Scientist: The target is a toll/interleukin-1 receptor domain-containing protein from Streptomyces, possibly just one domain of it.

Target: MECLMNEWIFISHSGKDKSLAVVICDYLSDVGLLSGEEFFCTSYGNLEIGDDDISSIFDHLDRSHVLVELVSASFLRSERCLMEVGYATARERYAKTYPEQHDPIRFFPLLVPPVRFTRVNEKLHGSRKTGIRLDSLAQCATVAKKLHRTLSDLGANLDEDRWKAHEGAFSRRCMDAVGQTKRTR

Starting minibinder: MIGEIIQRFLYDGAKLVVRFFKKLLDNDDDDGSIKKFYELFNYLLFHARQFFKEIKKKEKKKKKKK

The two are predicted to dock like this:
């Protein structure tokens, strides 16, 4: 029985961004993280979400160290996504008050075009959070690099060579998901 | 049981406030009151969940010692 205290990443996304979420989860699996144990995404695997499952979703969020957010226009209209962000922000505030009882979560915003970094990020998080726009292959590759660094800084034991080996395919699949899912074709 | 009712109430309250907060984000309007309620309900929900998780841990610990 594996310890769920090492669950690193919670991926928050609207249903319209499922294809992009799957690309990210495929990358995390390809580089050695275990779905449902070391990262959580409701669209990855055979998961069912309902009101009765909200407690389970928040249990995953409670155990996670990094919140990856696919901040698209549909994300900003998703009640569940906004609840997940608000809950994570509450954890950040709680951890500042009670640092011995709970660690803060690290926000990792990914801005899905045409969403821009500026006012939405400040209004969404209540403070300025650094994010990455998914608008070029180089920016998508930066996601992989910064995510590896974030997890390494948090104490994860990662295979840097494996992360680099899968980075190119990840970057291309990200751009495909961002570009193609926005058009009716 | 009481913990589940409190958590459900806080979740439902936060969900209702989220619907109004979505409109603030869409329209670029600045309503500090709605944002404050959104933050309040989410903070209370998080706090309640941690409190009742600790109670559950203590109850399981007592049962295992028997």
């Amino acid at each position: 029985m594996e310890c769920l205290m090492n669950e690193w990443i919670f991926i928050s996304h609207s249903g319209k961004d499922k294809s992009l979420a799957v690309v990210i989860c495929d990358y995390l699996s390809d580089v050695g993280l275990l779905s449902g144990e070391e990262f959580f995404c409701t669209s990855y695997g055979n998961l069912e979400i309902g009101d009765d499952d909200i407690s389970s979703i928040f249990d995953h969020l409670d155990r996670s160290h990094v919140l990856v957010e696919l901040v698209s226009a549909s994300f900003l209209r998703s009640e569940r996504c906004l609840m997940e962000v608000g809950y994570a922000t509450a954890r950040e505030r709680y951890a500042k008050t009670y640092p011995e009882q709970h660690d803060p979560i690290r926000f990792f915003p990914l801005l899905v075009p045409p969403v821009r970094f500026t006012r939405v990020n400040e209004k969404l998080h209540g403070s300025r959070k650094t994010g990455i726009r998914l608008d070029s292959l180089a920016q998508c590759a930066t996601v992989a690099k910064k995510l590896h660094r974030t997890l390494s800084d948090l104490g994860a034991n990662l295979d840097e060579d494996r992360w680099k080996a899968h980075e190119g395919a990840f970057s291309r699949r990200c751009m495909d998901a961002v570009g193609q899912t926005k058009r009716t074709r | 049981m009481i913990g589940e009712i409190i958590q459900r109430f806080l979740y439902d309250g936060a969900k209702l406030v989220v619907r109004f907060f979505k409109k603030l984000l869409d329209n670029d309007d600045d309503d500090g009151s709605i944002k404050k309620f959104y933050e309040l309900f989410n903070y209370l929900l998080f706090h309640a969940r941690q409190f009742f998780k600790e109670i559950k841990k203590k109850e399981k610990k007592k049962k295992k010692k028997k």

How does the binder sit?

Colleague: Its first helix lies against the target's Glu79, Leu82 and Met83. Its second runs over Gly86, Tyr87 and Tyr94 and reaches the acidic Asp59 and Asp62. All structures and outcomes here are computed predictions, with no binding measured. Each variant is compared with the parent sequence, the best design so far.

Scientist: Take K35R, in the second helix. Stronger binder, weaker binder, or no change?

Colleague: Stronger, by prediction. Lys35 only grazes the target, whereas arginine hydrogen-bonds to the backbone of the target's Lys123, probably helped by its longer reach and extra donors. The edit joins the parent sequence.

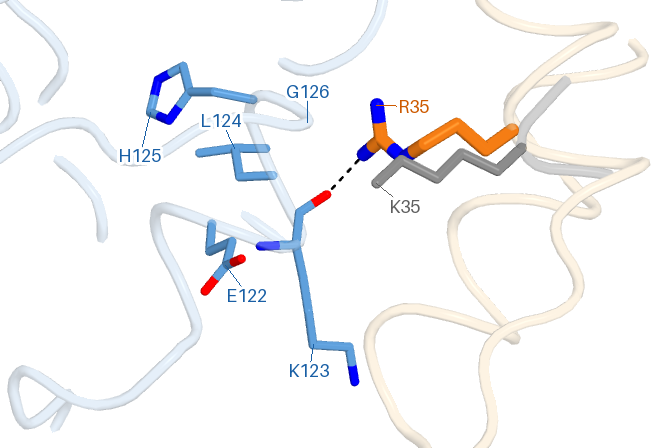
K35R near target residues Glu122 to Gly126, with the old side chain gray, the new one orange and the target's residues blue. Only one of the repeated predictions is pictured each time, with dashes for its possible hydrogen bonds; the discussion ignores those that don't recur across predictions.

Scientist: True or false: Y38M, in the same helix, boosts predicted affinity.

Colleague: False; it falls sharply. Tyr38 rests on the target's Gly86 and hydrogen-bonds to the backbone of Leu82 and Gly86. Methionine makes no lasting contact. Glycine leaves a helix backbone exposed, which seems to suit a flat ring with a hydroxyl. Tyr38 stays.

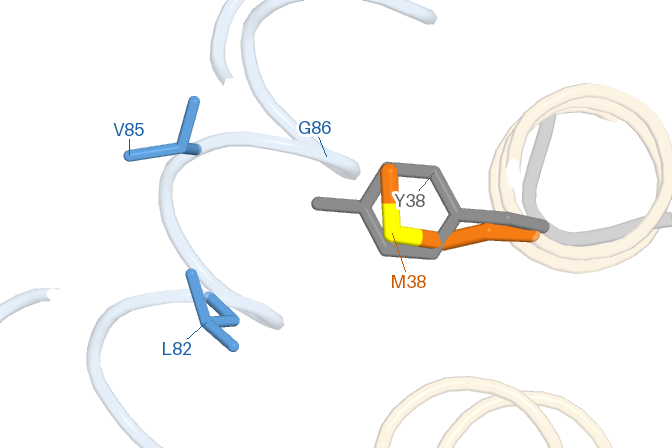
Y38M beside the target's Leu82, Val85 and Gly86.

Scientist: Does N42M, a turn further on, improve on the parent sequence?

Colleague: Yes, predicted binding improves. Methionine gives up asparagine's hydrogen bond to the backbone of the target's Tyr87, but still lies against Gly86 and Tyr87 and now reaches Met83. This largely nonpolar patch apparently rewards a longer, greasier side chain. Met42 is carried forward.

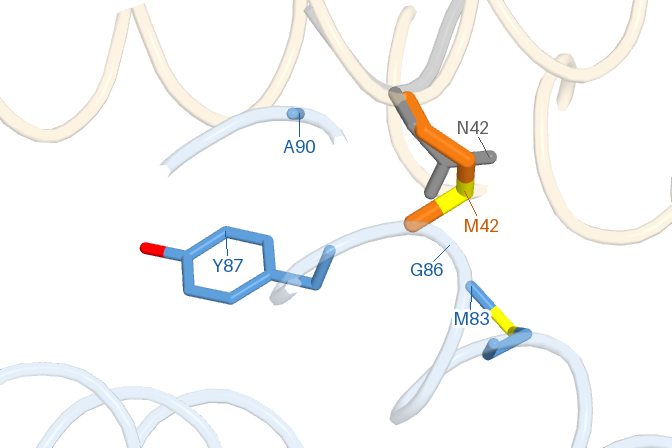
N42M with the target's Met83, Gly86, Tyr87 and Ala90.

Scientist: How would you sort F21Y, in the first helix: stronger, weaker or unchanged?

Colleague: Weaker, in the model. Phe21 sits against the target's Leu82. Tyrosine trades that for a hydrogen bond to the backbone of Lys123, which seems poor compensation for the hydrophobic contact. Phe21 remains.

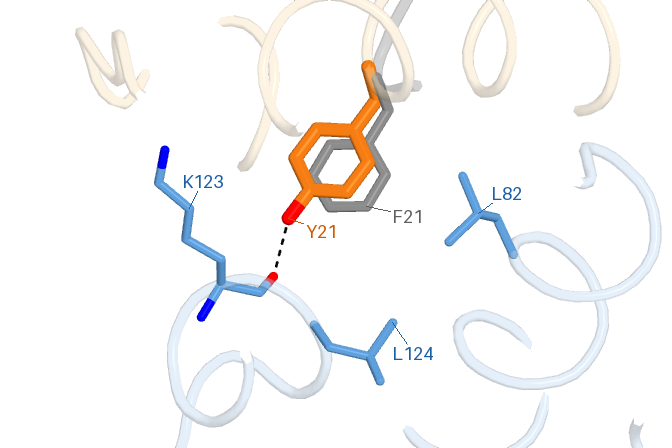
F21Y near the target's Leu82, Lys123 and Leu124.

Scientist: True or false: H47L, in the second helix, raises affinity.

Colleague: False; predicted affinity stays level. Histidine and leucine both lean on the target's Tyr94, so that contact doesn't appear to need a ring. The parent sequence keeps His47.

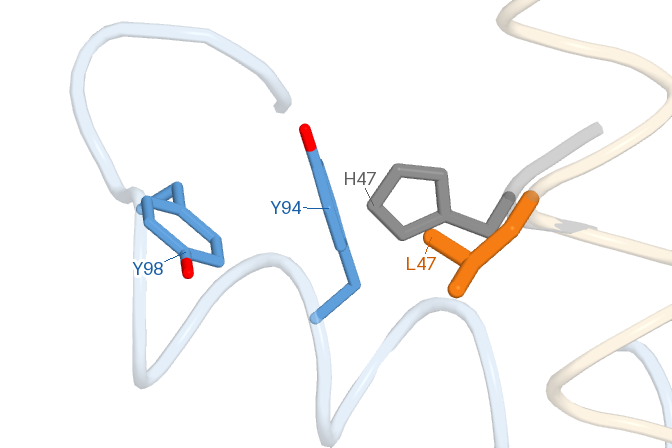
H47L beside the target's Tyr94 and Tyr98.

Scientist: Is binding better with D30Q, in the loop between the helices?

Colleague: No, it is predicted to decline. Asp30 has no stable contact, and glutamine merely brushes the target's Lys123. Elsewhere, the binder's Met42 loses touch with the target's Tyr87, but the contacts give no clear explanation. Asp30 stays.

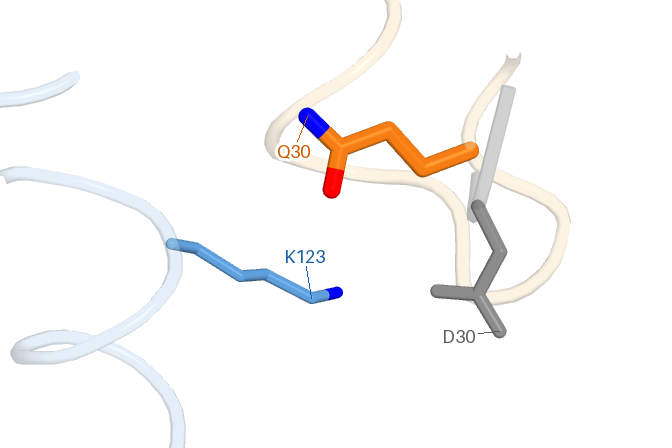
D30Q near the target's Lys123.

Scientist: Which bin for R49A, in the second helix?

Colleague: Predicted to be much weaker. Arg49 forms salt bridges with the target's Asp59 and Asp62, hydrogen-bonds to Ser55 and Tyr87, and lies against Phe58 and Tyr87. Alanine, short and uncharged, keeps only a faint touch on Tyr87. The edit is dropped.

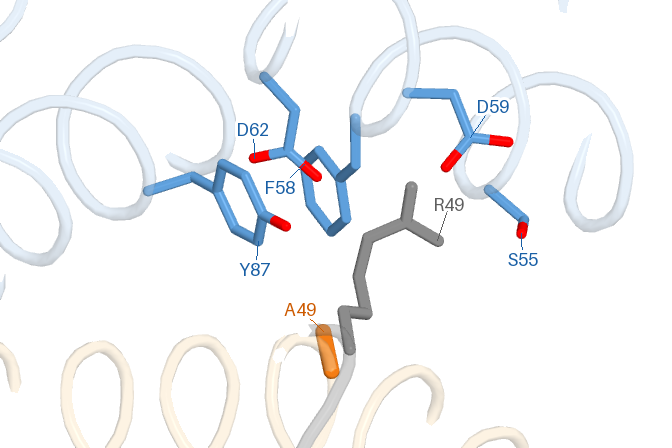
R49A among the target's Ser55, Phe58, Asp59, Asp62 and Tyr87.

Scientist: True or false: R49Y increases affinity.

Colleague: False; computed affinity drops steeply. Tyrosine contacts the target's Phe58 and hydrogen-bonds to Asp59 and the Ser55 backbone, but cannot form arginine's salt bridges. The binder's Lys53 also loses its bridge to Asp59. Together with alanine, this suggests the acidic patch needs positive charge as well as reach. Arg49 remains.

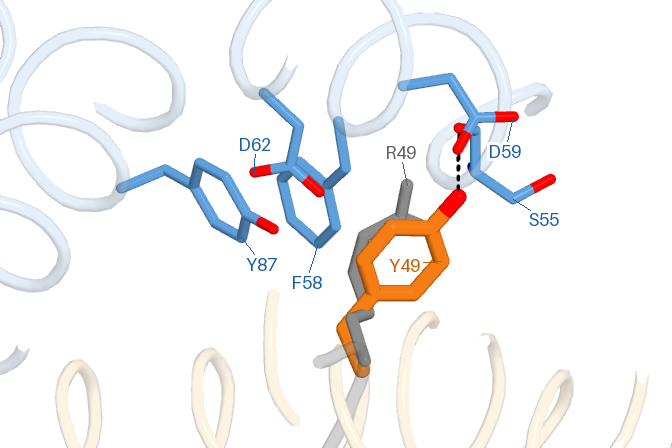
R49Y with the target's Ser55, Phe58, Asp59, Asp62 and Tyr87.

Scientist: Does F46L, a turn earlier, bind better than the parent sequence?

Colleague: No, far worse by prediction. Phe46 nestles among the target's Tyr87, Ala90, Arg91, Tyr94 and His102. Leucine keeps all but His102, and the binder's Gln50 loses its hydrogen bond to the target's Asp62. A smaller, branched side chain may fill this site less well than a ring. Phe46 is kept.

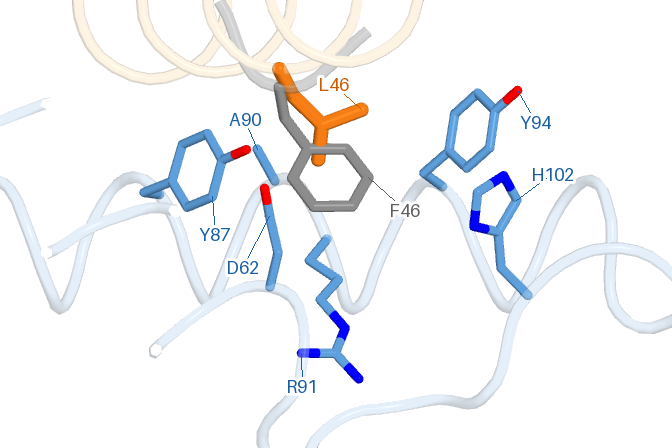
F46L with the target's Tyr87, Ala90, Arg91, Tyr94 and His102.

Scientist: Stronger, weaker or no change for K22F, in the first helix?

Colleague: Weaker, as modelled. Lys22 lies along the target's Arg77, Glu79 and Leu82 and forms a salt bridge with Glu79. Phenylalanine finds no stable contact, and the binder's Leu25 slips off Leu82. The edit isn't adopted.

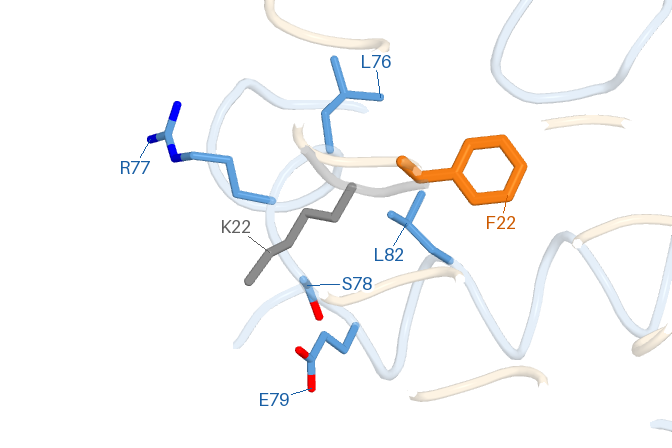
K22F near the target's Arg77, Glu79 and Leu82.

Scientist: True or false: K22H lifts affinity.

Colleague: False; expected affinity goes down. Histidine still touches the target's Arg77 and Leu82, but is shorter than lysine and mostly neutral. Both replacements lose the bridge to Glu79, making that the likely cause. Lys22 stays.

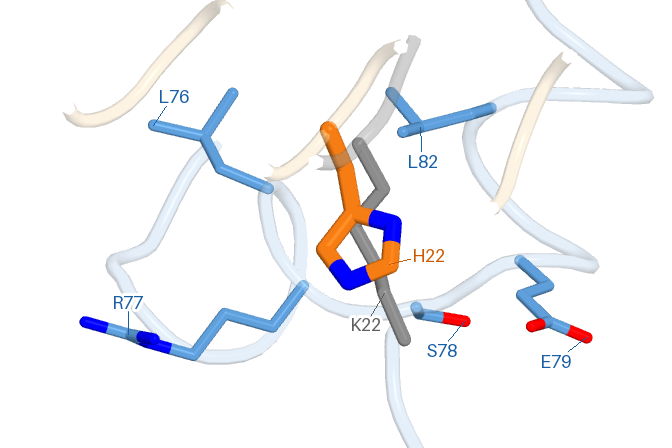
K22H beside the target's Arg77, Glu79 and Leu82.

Scientist: Does L40N, in the second helix, improve binding?

Colleague: Yes, according to the prediction. Leu40 has no lasting target contact, while asparagine hydrogen-bonds to the target's Arg93. Its amide oxygen plausibly suits an arginine at the edge of the interface. The binder's Arg35 also gains a bond to the target's Glu122 backbone. Asn40 enters the parent sequence.

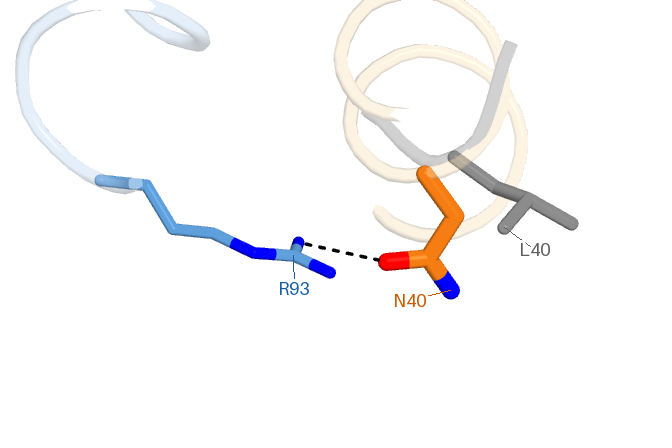
L40N with the target's Arg93.

Scientist: Where does V18A, in the first helix, fall among the bins?

Colleague: Under weaker predicted binding. Val18 fits against the target's Glu79, Leu82 and Met83, but alanine reaches only Glu79. Losing the hydrophobic partners probably accounts for the decline. Val18 remains.

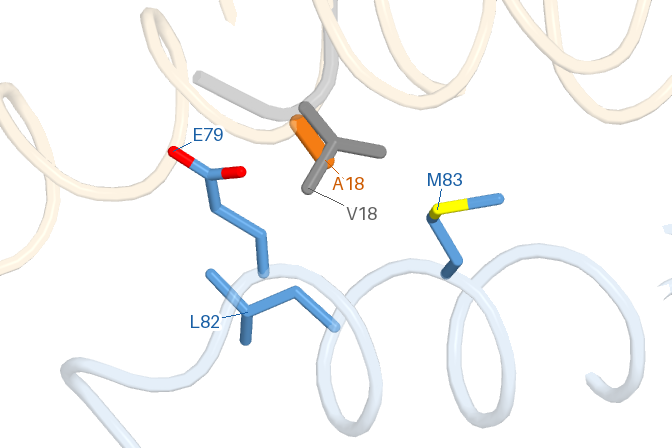
V18A beside the target's Glu79, Leu82 and Met83.

Scientist: True or false: F46Y boosts affinity.

Colleague: False; modelled affinity holds level. Tyrosine keeps phenylalanine's contacts except the target's His102. Leucine loses that one too and fares far worse, so the aromatic ring seems to matter more than touching His102. Phe46 stays.

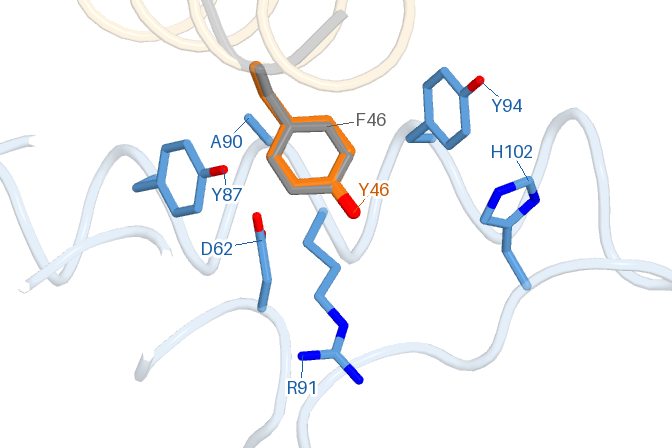
F46Y with the target's Tyr87, Ala90, Arg91, Tyr94 and His102.

Scientist: Against the parent sequence, is R19K, in the first helix, an improvement?

Colleague: No, predicted binding is on a par. Like arginine, lysine lies against the target's Glu79 and forms a salt bridge with it, so either positive side chain appears to serve. Arg19 is retained.

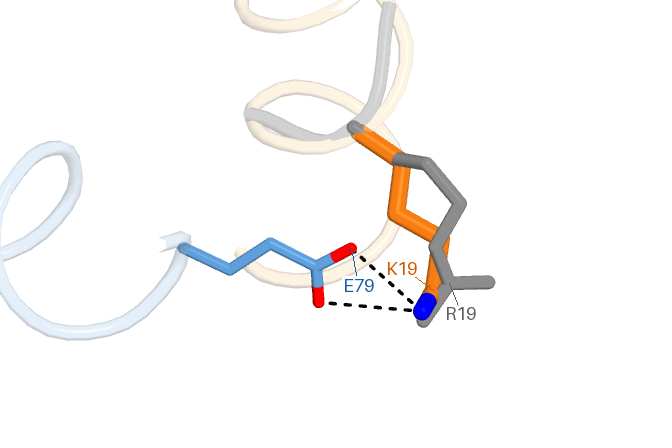
R19K beside the target's Glu79.

Scientist: Which design comes out best overall?

Colleague: The one carrying K35R, N42M and L40N. It is predicted to bind far better than the start, and its interface is modelled with confidence.

Its sequence: MIGEIIQRFLYDGAKLVVRFFKKLLDNDDDDGSIRKFYENFMYLLFHARQFFKEIKKKEKKKKKKK

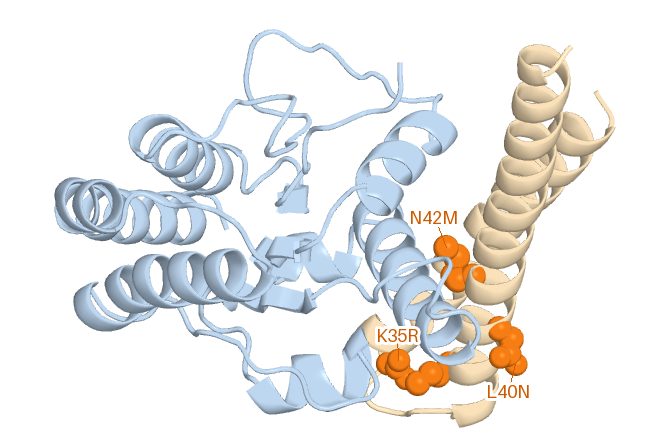
The whole final complex, with the target pale blue, the binder pale orange and the side chains that differ from the start as orange spheres.

Scientist: So what does this target want from a binder?

Colleague: The predictions lean most heavily on the binder's second helix. They favor tyrosine at 38 against the target's exposed backbone at Leu82 and Gly86, an aromatic ring at 46 among Tyr87, Arg91 and Tyr94, and arginine at 49 facing Asp59 and Asp62.

They also favor nonpolar side chains over the target's Leu82 and Met83, supplied by the binder's Val18, Phe21 and Met42. The target's Glu79 suits lysine at binder position 22 and either lysine or arginine at 19. Around the edges, the binder's Arg35 and Asn40 add useful hydrogen bonds, while 47 tolerates histidine or leucine.

They argue against removing the charge at binder positions 22 or 49, shrinking 18, losing the ring at 46, or replacing Tyr38 with methionine. Tyrosine at 21 and glutamine at 30 are also disfavored.